# Mutating a nanobody against a bacterial DUF2383 protein

The target is a bacterial protein containing a DUF2383 domain, and the sequence used may be just one domain of it. Its site is a largely helical surface that mixes hydrophobic and charged side chains.

Target sequence: MNKNHDASDGIDDALIAEATAQLNQEIKVLDTWLAELAHAATSDEESMAAYQSYTDMRASRCEMLSSLANQIKGDGQSA

Starting nanobody: QVQLVESGGGLVQAGGSLRLACIASGRTVSRYAMAWFRQAPGKEREFVAAISSKGDITYYGESVKGRFTISRDNAKNTVYLQMNRLKPEDTAVYFCAAVYGAFSLSPLPSLYNFWGQGTQVTVSS

Folding the sequences together gives this model.
């Protein structure tokens, strides 16, 4: 009988909630910065690279959020 | 590509002062927001202070507000951290960091693109 999953659920939930809050805060800042770059109307090489970098960072955070959400759903569905 | 080098760290007695400098090279940092972070042994990296590209907006961590002052000199491609009334709790490696174009300053280290190697500050009682 495997008890490891059940024994750590409470700790895992707290860690997941903390990670989710951090990721959402990062996305909010990244959205602000992307808007600032877009409004500057600058298309030099440095600005374009920064915009692409922030876009990639945002996409990564969204993917991590989806992964965390699936962990919660997976636990609830396996019952 | 921006390269950042910190200097001015060292050993100082409690109550003393130090001034750190972060010298940038490779590109001018006049379009970059700059920040200082610190990390003590066994602790997470802590936000210290940030300054906008123009220098007109500053933001301080609660533990240093009123004691530390961030400033910049874009002609010298340099950012400074003046640290007054130092406490043993200020002992850490101090890192300079930069991000392009941000006006809304952030205390989150994961969002800064460029980092220095750090300079040690040790405050003895």

All structures and effects on binding were computed by a model, not measured. Numbering runs sequentially along each chain, without an antibody scheme, and residues belong to the nanobody unless assigned to the target. Each variant was built on the best design so far, called the reference, and compared with it.

## The CDR3 loop

Val99Trp and Leu108Gln altered two CDR3 residues with no assignable contacts, since the starting nanobody could not be placed reliably on the target. The variant was predicted to bind worse. Its position was also uncertain, leaving the loss unexplained.

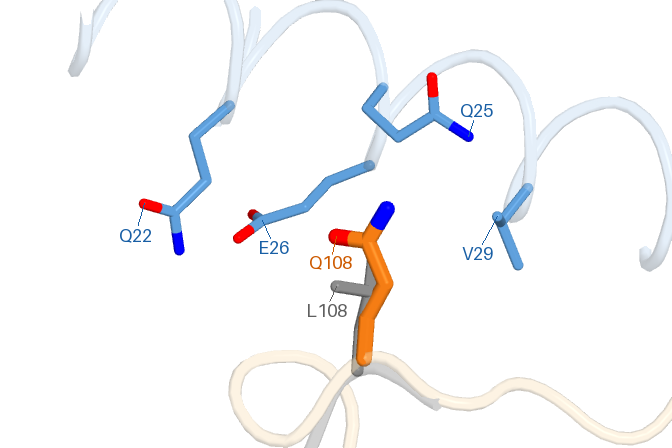
Leu108Gln with target Gln22, Gln25, Glu26 and Val29; close-ups show old side chains in gray, new ones in orange and target residues in blue. Dashes in these pictures mark polar contacts in a single prediction; the text goes by what most predictions agree on, which may be fewer bonds.

Ala102Arg put a long, positive side chain at another position with no known partner. Predicted binding was reduced, again without a dependable binding mode to interpret.

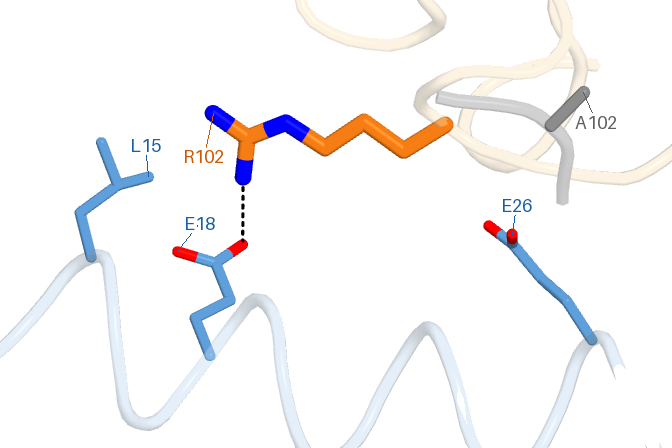
Ala102Arg with target Leu15, Glu18 and Glu26, the old binder overlaid on the new pose.

Val99Ala and Tyr100Phe trimmed two neighbors, still without defined contacts. Together they were predicted to strengthen binding greatly, and the variant became the reference. A well-defined complex emerged: Ala99 lay against target Trp33, while Phe100 nestled among target Leu37, Glu46, Ser47 and Ala50 and made a backbone hydrogen bond to target Tyr54. Less bulk and one fewer hydroxyl may have allowed a closer fit, though neither mutation was tested alone.

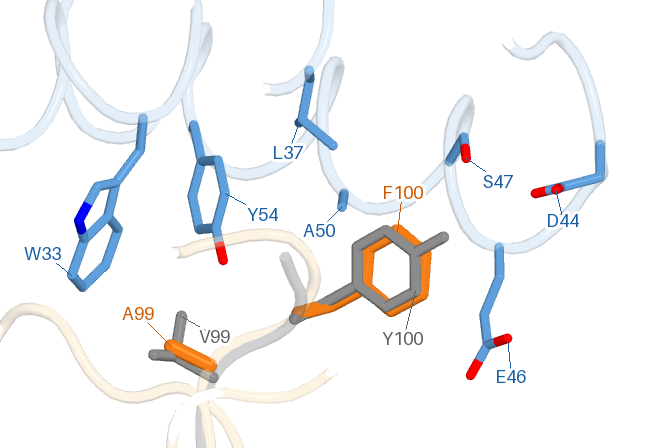
Val99Ala and Tyr100Phe with target Trp33, Leu37, Glu46, Ser47, Ala50 and Tyr54.

## Along the target's helices

Leu108Asn and Leu111Arg made two leucines polar. Leu108 had rested on target Gln25 and Glu26, and Leu111 on target Glu26, Val29, Leu30, Trp33 and Met57. The variant was predicted to bind far worse. It had no reliable placement, plausibly because burying a charge in that mostly hydrophobic patch is costly.

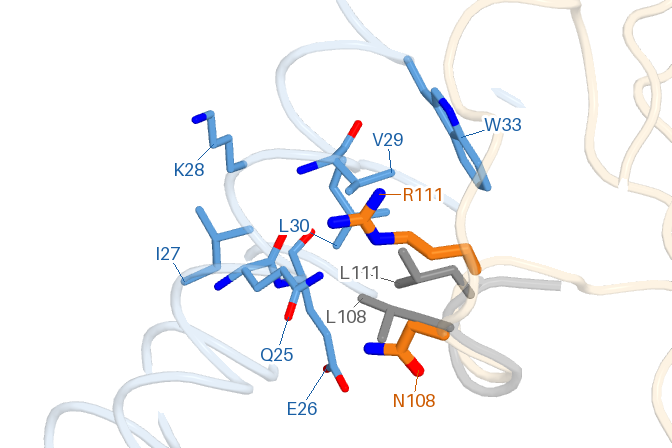
Leu108Asn and Leu111Arg with target Gln25, Glu26, Val29, Leu30 and Trp33, overlaid on the earlier design's pose.

Gly101Tyr and Asn113Met replaced a glycine that grazed target Glu36 and Leu37 and an asparagine hydrogen-bonded to target Ser53. The pair was expected to hurt binding. Tyr101 only brushed target Leu37, and Met113 found no steady partner, so the added bulk apparently bought little. In CDR1, Arg31 gained a salt bridge to target Glu46, while Arg27 stopped packing against it.

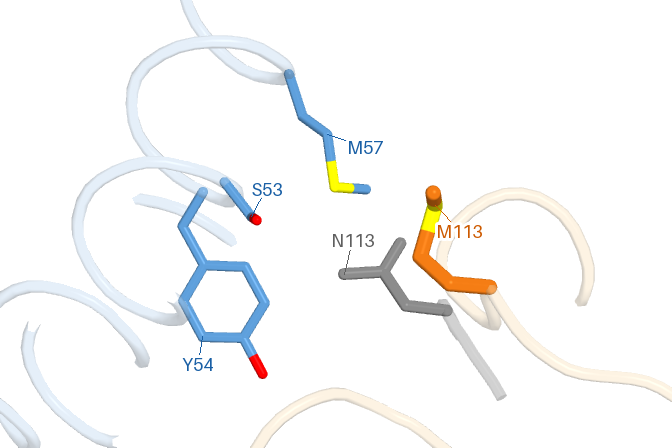
Asn113Met with target Ser53, Tyr54 and Met57.

Gly101Asp and Leu108Phe changed the same glycine and the leucine on target Gln25 and Glu26. Predicted binding fell sharply, and the complex became ill-defined. Aspartate may have been repelled by target Glu36, or the rigid ring may have fitted poorly.

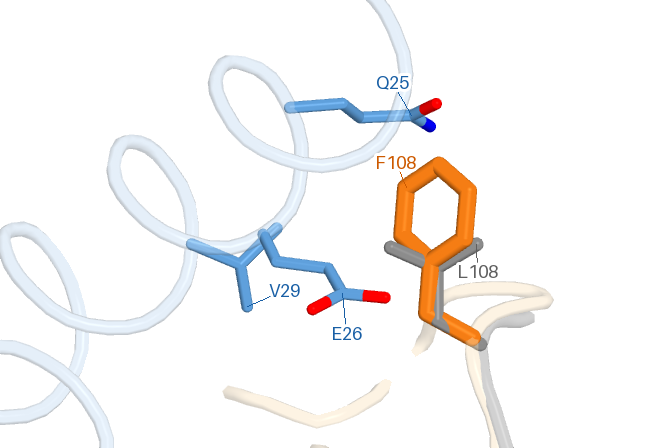
Leu108Phe with target Gln25, Glu26 and Val29, overlaid on the earlier design's pose.

## The middle of CDR3

Phe103Asn and Pro109Ala removed a ring that leaned on target Glu36, alongside a backbone hydrogen bond, and a proline with no lasting target contact. Predicted binding improved, making this the reference. Asn103 kept the backbone bond without the packing, and Ala109 remained out of contact. A polar residue may suit the acidic neighbor, or the loop may have relaxed without proline; the contacts did not settle it.

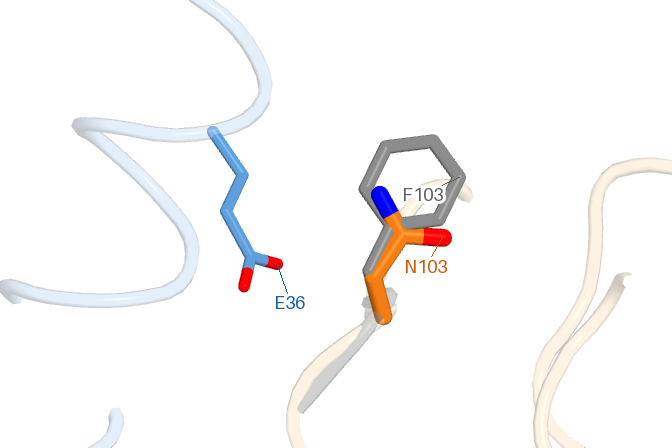
Phe103Asn with target Glu36.

Ser106Ile enlarged a residue that sat against target Val29 and Trp33. This single mutation was predicted to weaken binding severely. Ile106 kept target Val29 but lost Trp33, suggesting that it was too bulky or that the hydroxyl mattered.

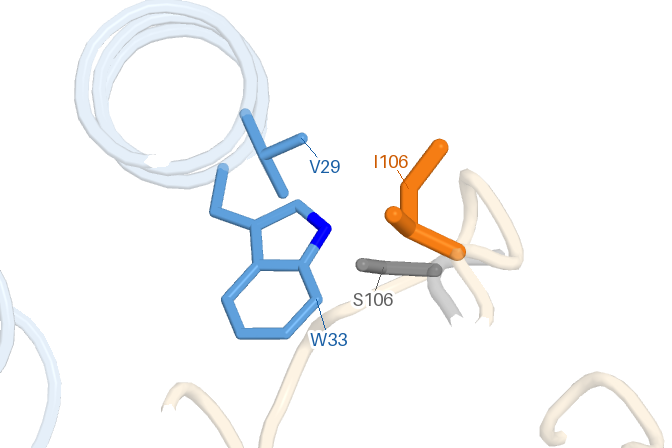
Ser106Ile with target Val29 and Trp33.

Phe100Leu and Gly101Ser altered the ring lodged between target Leu37, Glu46, Ser47 and Ala50, and the glycine skimming target Glu36 and Leu37. The variant was predicted to bind much worse and could not be positioned with confidence. Leucine may not replace a flat ring here, or the loop may need glycine's flexibility.

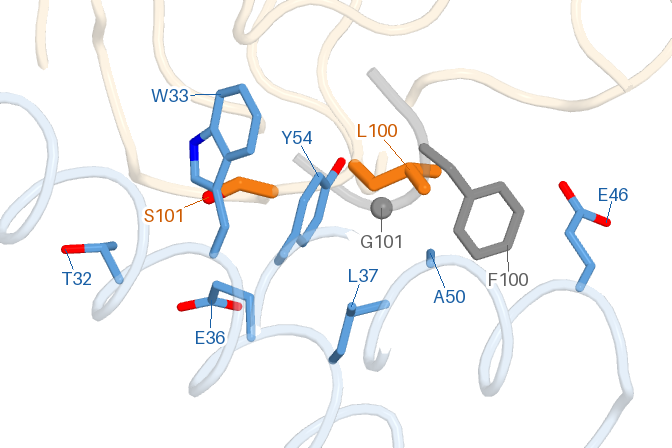
Phe100Leu and Gly101Ser with target Trp33, Glu36, Leu37, Glu46, Ala50 and Tyr54.

Phe100Gly and Ser106His deleted that ring and enlarged the serine on target Val29 and Trp33. Predicted binding was greatly reduced. No clear binding mode survived, consistent with lost packing at 100, crowding at 106, or both.

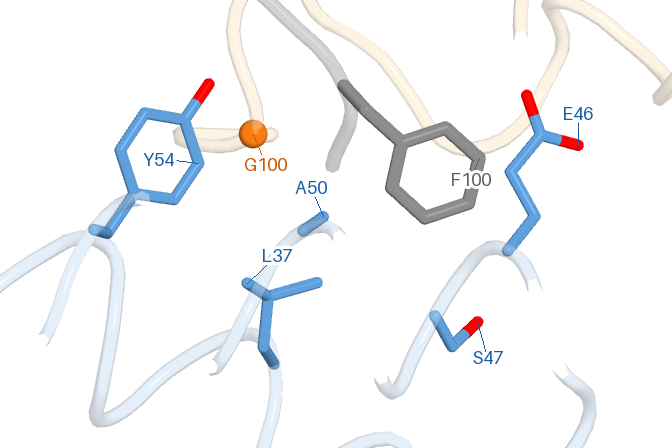
Phe100Gly with target Leu37, Glu46, Ser47, Ala50 and Tyr54.

Ser110Tyr and Leu111Val changed a serine that hydrogen-bonded to target Glu26 and, through backbone, to target Arg61, along with the leucine covering the hydrophobic patch. They were expected to hurt binding badly. The model found no dependable arrangement; tyrosine may have disrupted the polar bonds, and valine may have been too short for the patch.

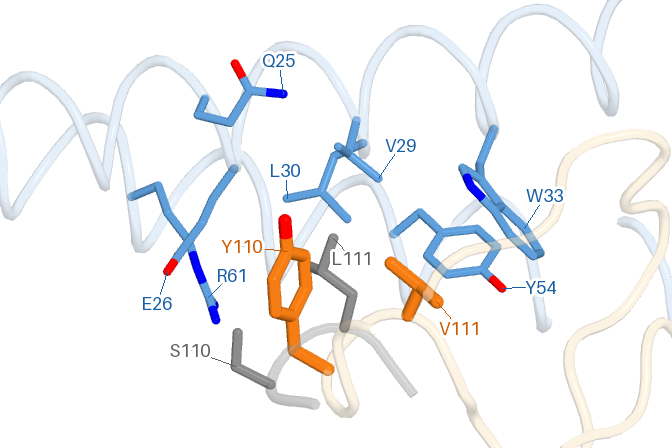
Ser110Tyr and Leu111Val with target Glu26, Val29, Leu30, Trp33 and Arg61.

## CDR1 and CDR3 together

Arg31Lys and Ala102Leu replaced an arginine that formed a salt bridge with target Asp44 and a hydrogen bond with target Ser47, and an alanine touching target Trp33. The variant was predicted to bind far worse, with its placement uncertain. Lysine keeps the charge but offers fewer hydrogen-bonding directions, and branched leucine may have sat awkwardly by the tryptophan.

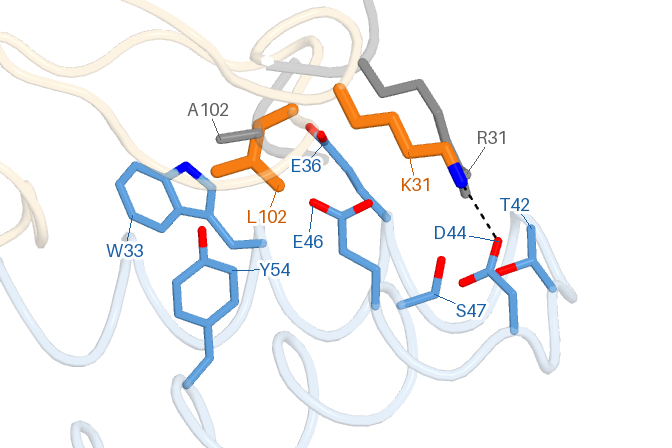
Arg31Lys and Ala102Leu with target Trp33, Asp44, Glu46, Ser47 and Tyr54.

Ala102Ile and Ser106Tyr enlarged two residues that both touched target Trp33, the serine also meeting target Val29. Predicted binding dropped steeply. Ile102 packed against target Trp33 and Tyr54, but Tyr106 traded Trp33 for target Gln25, which Leu108 lost. Arg31 gained a salt bridge to target Glu46. The new contacts probably came at the cost of the loop's overall fit.

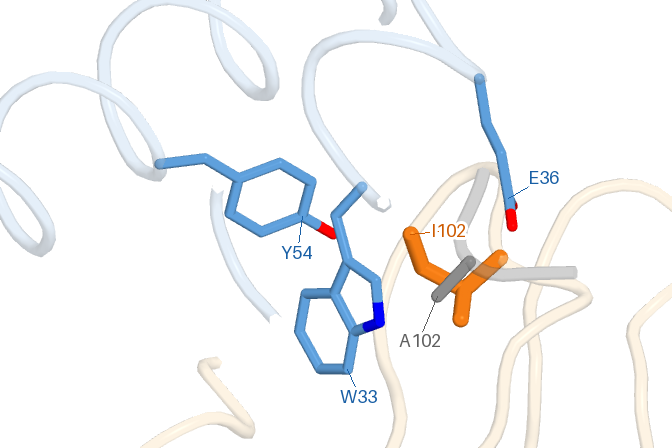
Ala102Ile with target Trp33, Glu36 and Tyr54.

Ser106Thr added one methyl group to the serine against target Val29 and Trp33. It was predicted to strengthen binding and was carried forward. Thr106 kept both contacts, probably filling the space a little better while staying small and retaining the hydroxyl that isoleucine lacked.

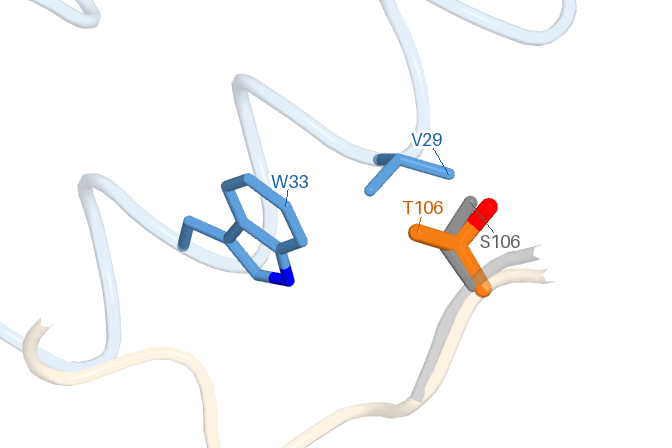
Ser106Thr with target Val29 and Trp33.

Arg27Asn and Phe100Ile removed an arginine that packed and formed a salt bridge with target Glu46, and the ring beside that same glutamate. Predicted binding was much reduced, and the interface lost definition. Losing either the charge pair or the aromatic packing could account for this.

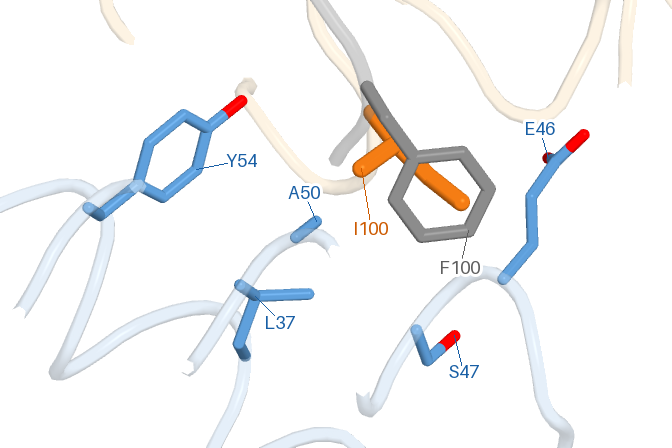
Phe100Ile with target Leu37, Glu46, Ser47, Ala50 and Tyr54.

## The edges of the CDR3 contact

Asn113Thr replaced the asparagine hydrogen-bonded to target Ser53. Predicted binding was essentially unchanged, so the reference stayed. Thr113 only brushed target Ser53 and Tyr54, suggesting that the hydrogen bond had contributed little.

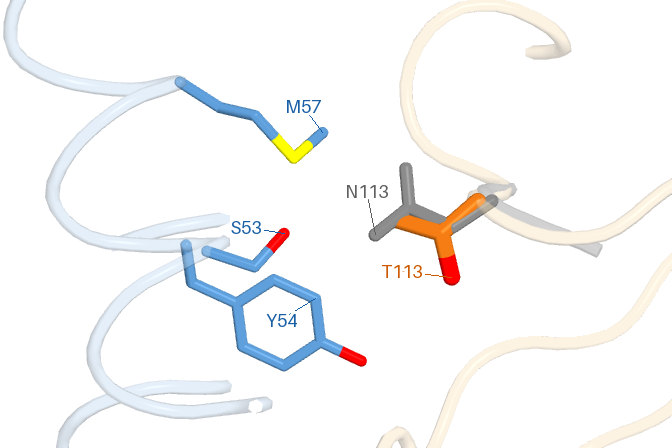
Asn113Thr with target Ser53, Tyr54 and Met57.

Ala102Lys, at the alanine on target Trp33, was then combined with Asn113Thr, at the partner of target Ser53. The variant was predicted to bind better and became the reference. Lys102 lightly touched target Glu36, and Thr113 grazed target Tyr54. Ser104 now packed against target Trp33 but lost backbone hydrogen bonds to target Trp33 and Glu36, while Asn103 lost its backbone bond to that glutamate.

Because Asn113Thr alone had been neutral, lysine probably drove the gain, perhaps through attraction to the acidic surface, though no salt bridge appeared. Arginine at 102 had been predicted to hurt the starting nanobody, so any benefit of charge seemed to depend on the side chain or the surrounding loop.

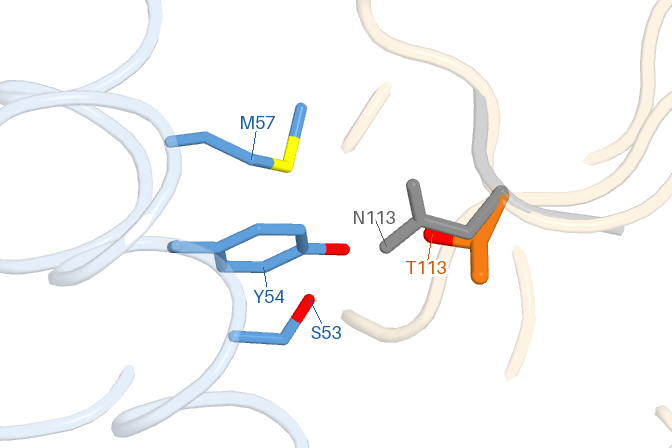
Asn113Thr with target Ser53, Tyr54 and Met57.

## What the target wants

That variant was the best overall, predicted to bind far better than the start and with a confidently modelled interface. It carried Val99Ala, Tyr100Phe, Ala102Lys, Phe103Asn, Ser106Thr, Pro109Ala and Asn113Thr.

Final nanobody: QVQLVESGGGLVQAGGSLRLACIASGRTVSRYAMAWFRQAPGKEREFVAAISSKGDITYYGESVKGRFTISRDNAKNTVYLQMNRLKPEDTAVYFCAAAFGKNSLTPLASLYTFWGQGTQVTVSS

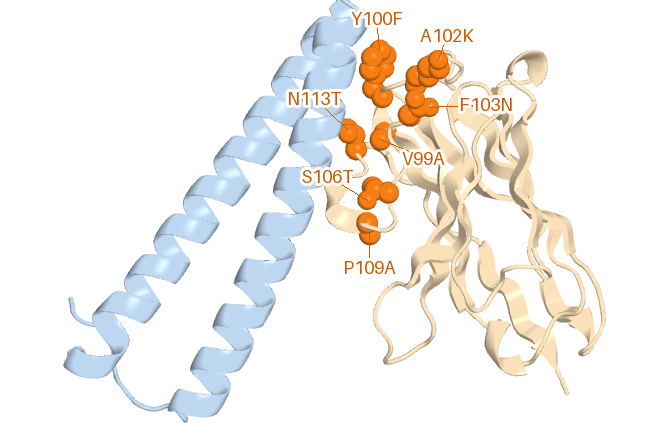
The final complex, with the target in pale blue, the nanobody in pale orange and side chains that differ from the start as orange spheres.

The predictions favor two hydrophobic anchors: Phe100 by target Leu37 and Ala50, and Leu111 on target Val29, Leu30, Trp33 and Met57, with Leu108 alongside on target Gln25 and Glu26. Around target Trp33 they favor small side chains, namely Ala99, Ser104 and Thr106.

The acidic residues call for positive or polar partners: Arg27, Arg31 and Tyr32 for target Glu46, Arg31 also for target Asp44, Lys102 and Asn103 near target Glu36, and Ser110 for target Glu26. Position 113 accepts asparagine or threonine.

The predictions argue most directly against a bulky hydrophobic residue at 106. They also discourage replacing Phe100, Gly101, Leu108, Ser110, Leu111 or the CDR1 arginines, and putting branched hydrophobic residues at 102, although those warnings rest on paired mutations whose individual effects remain unknown.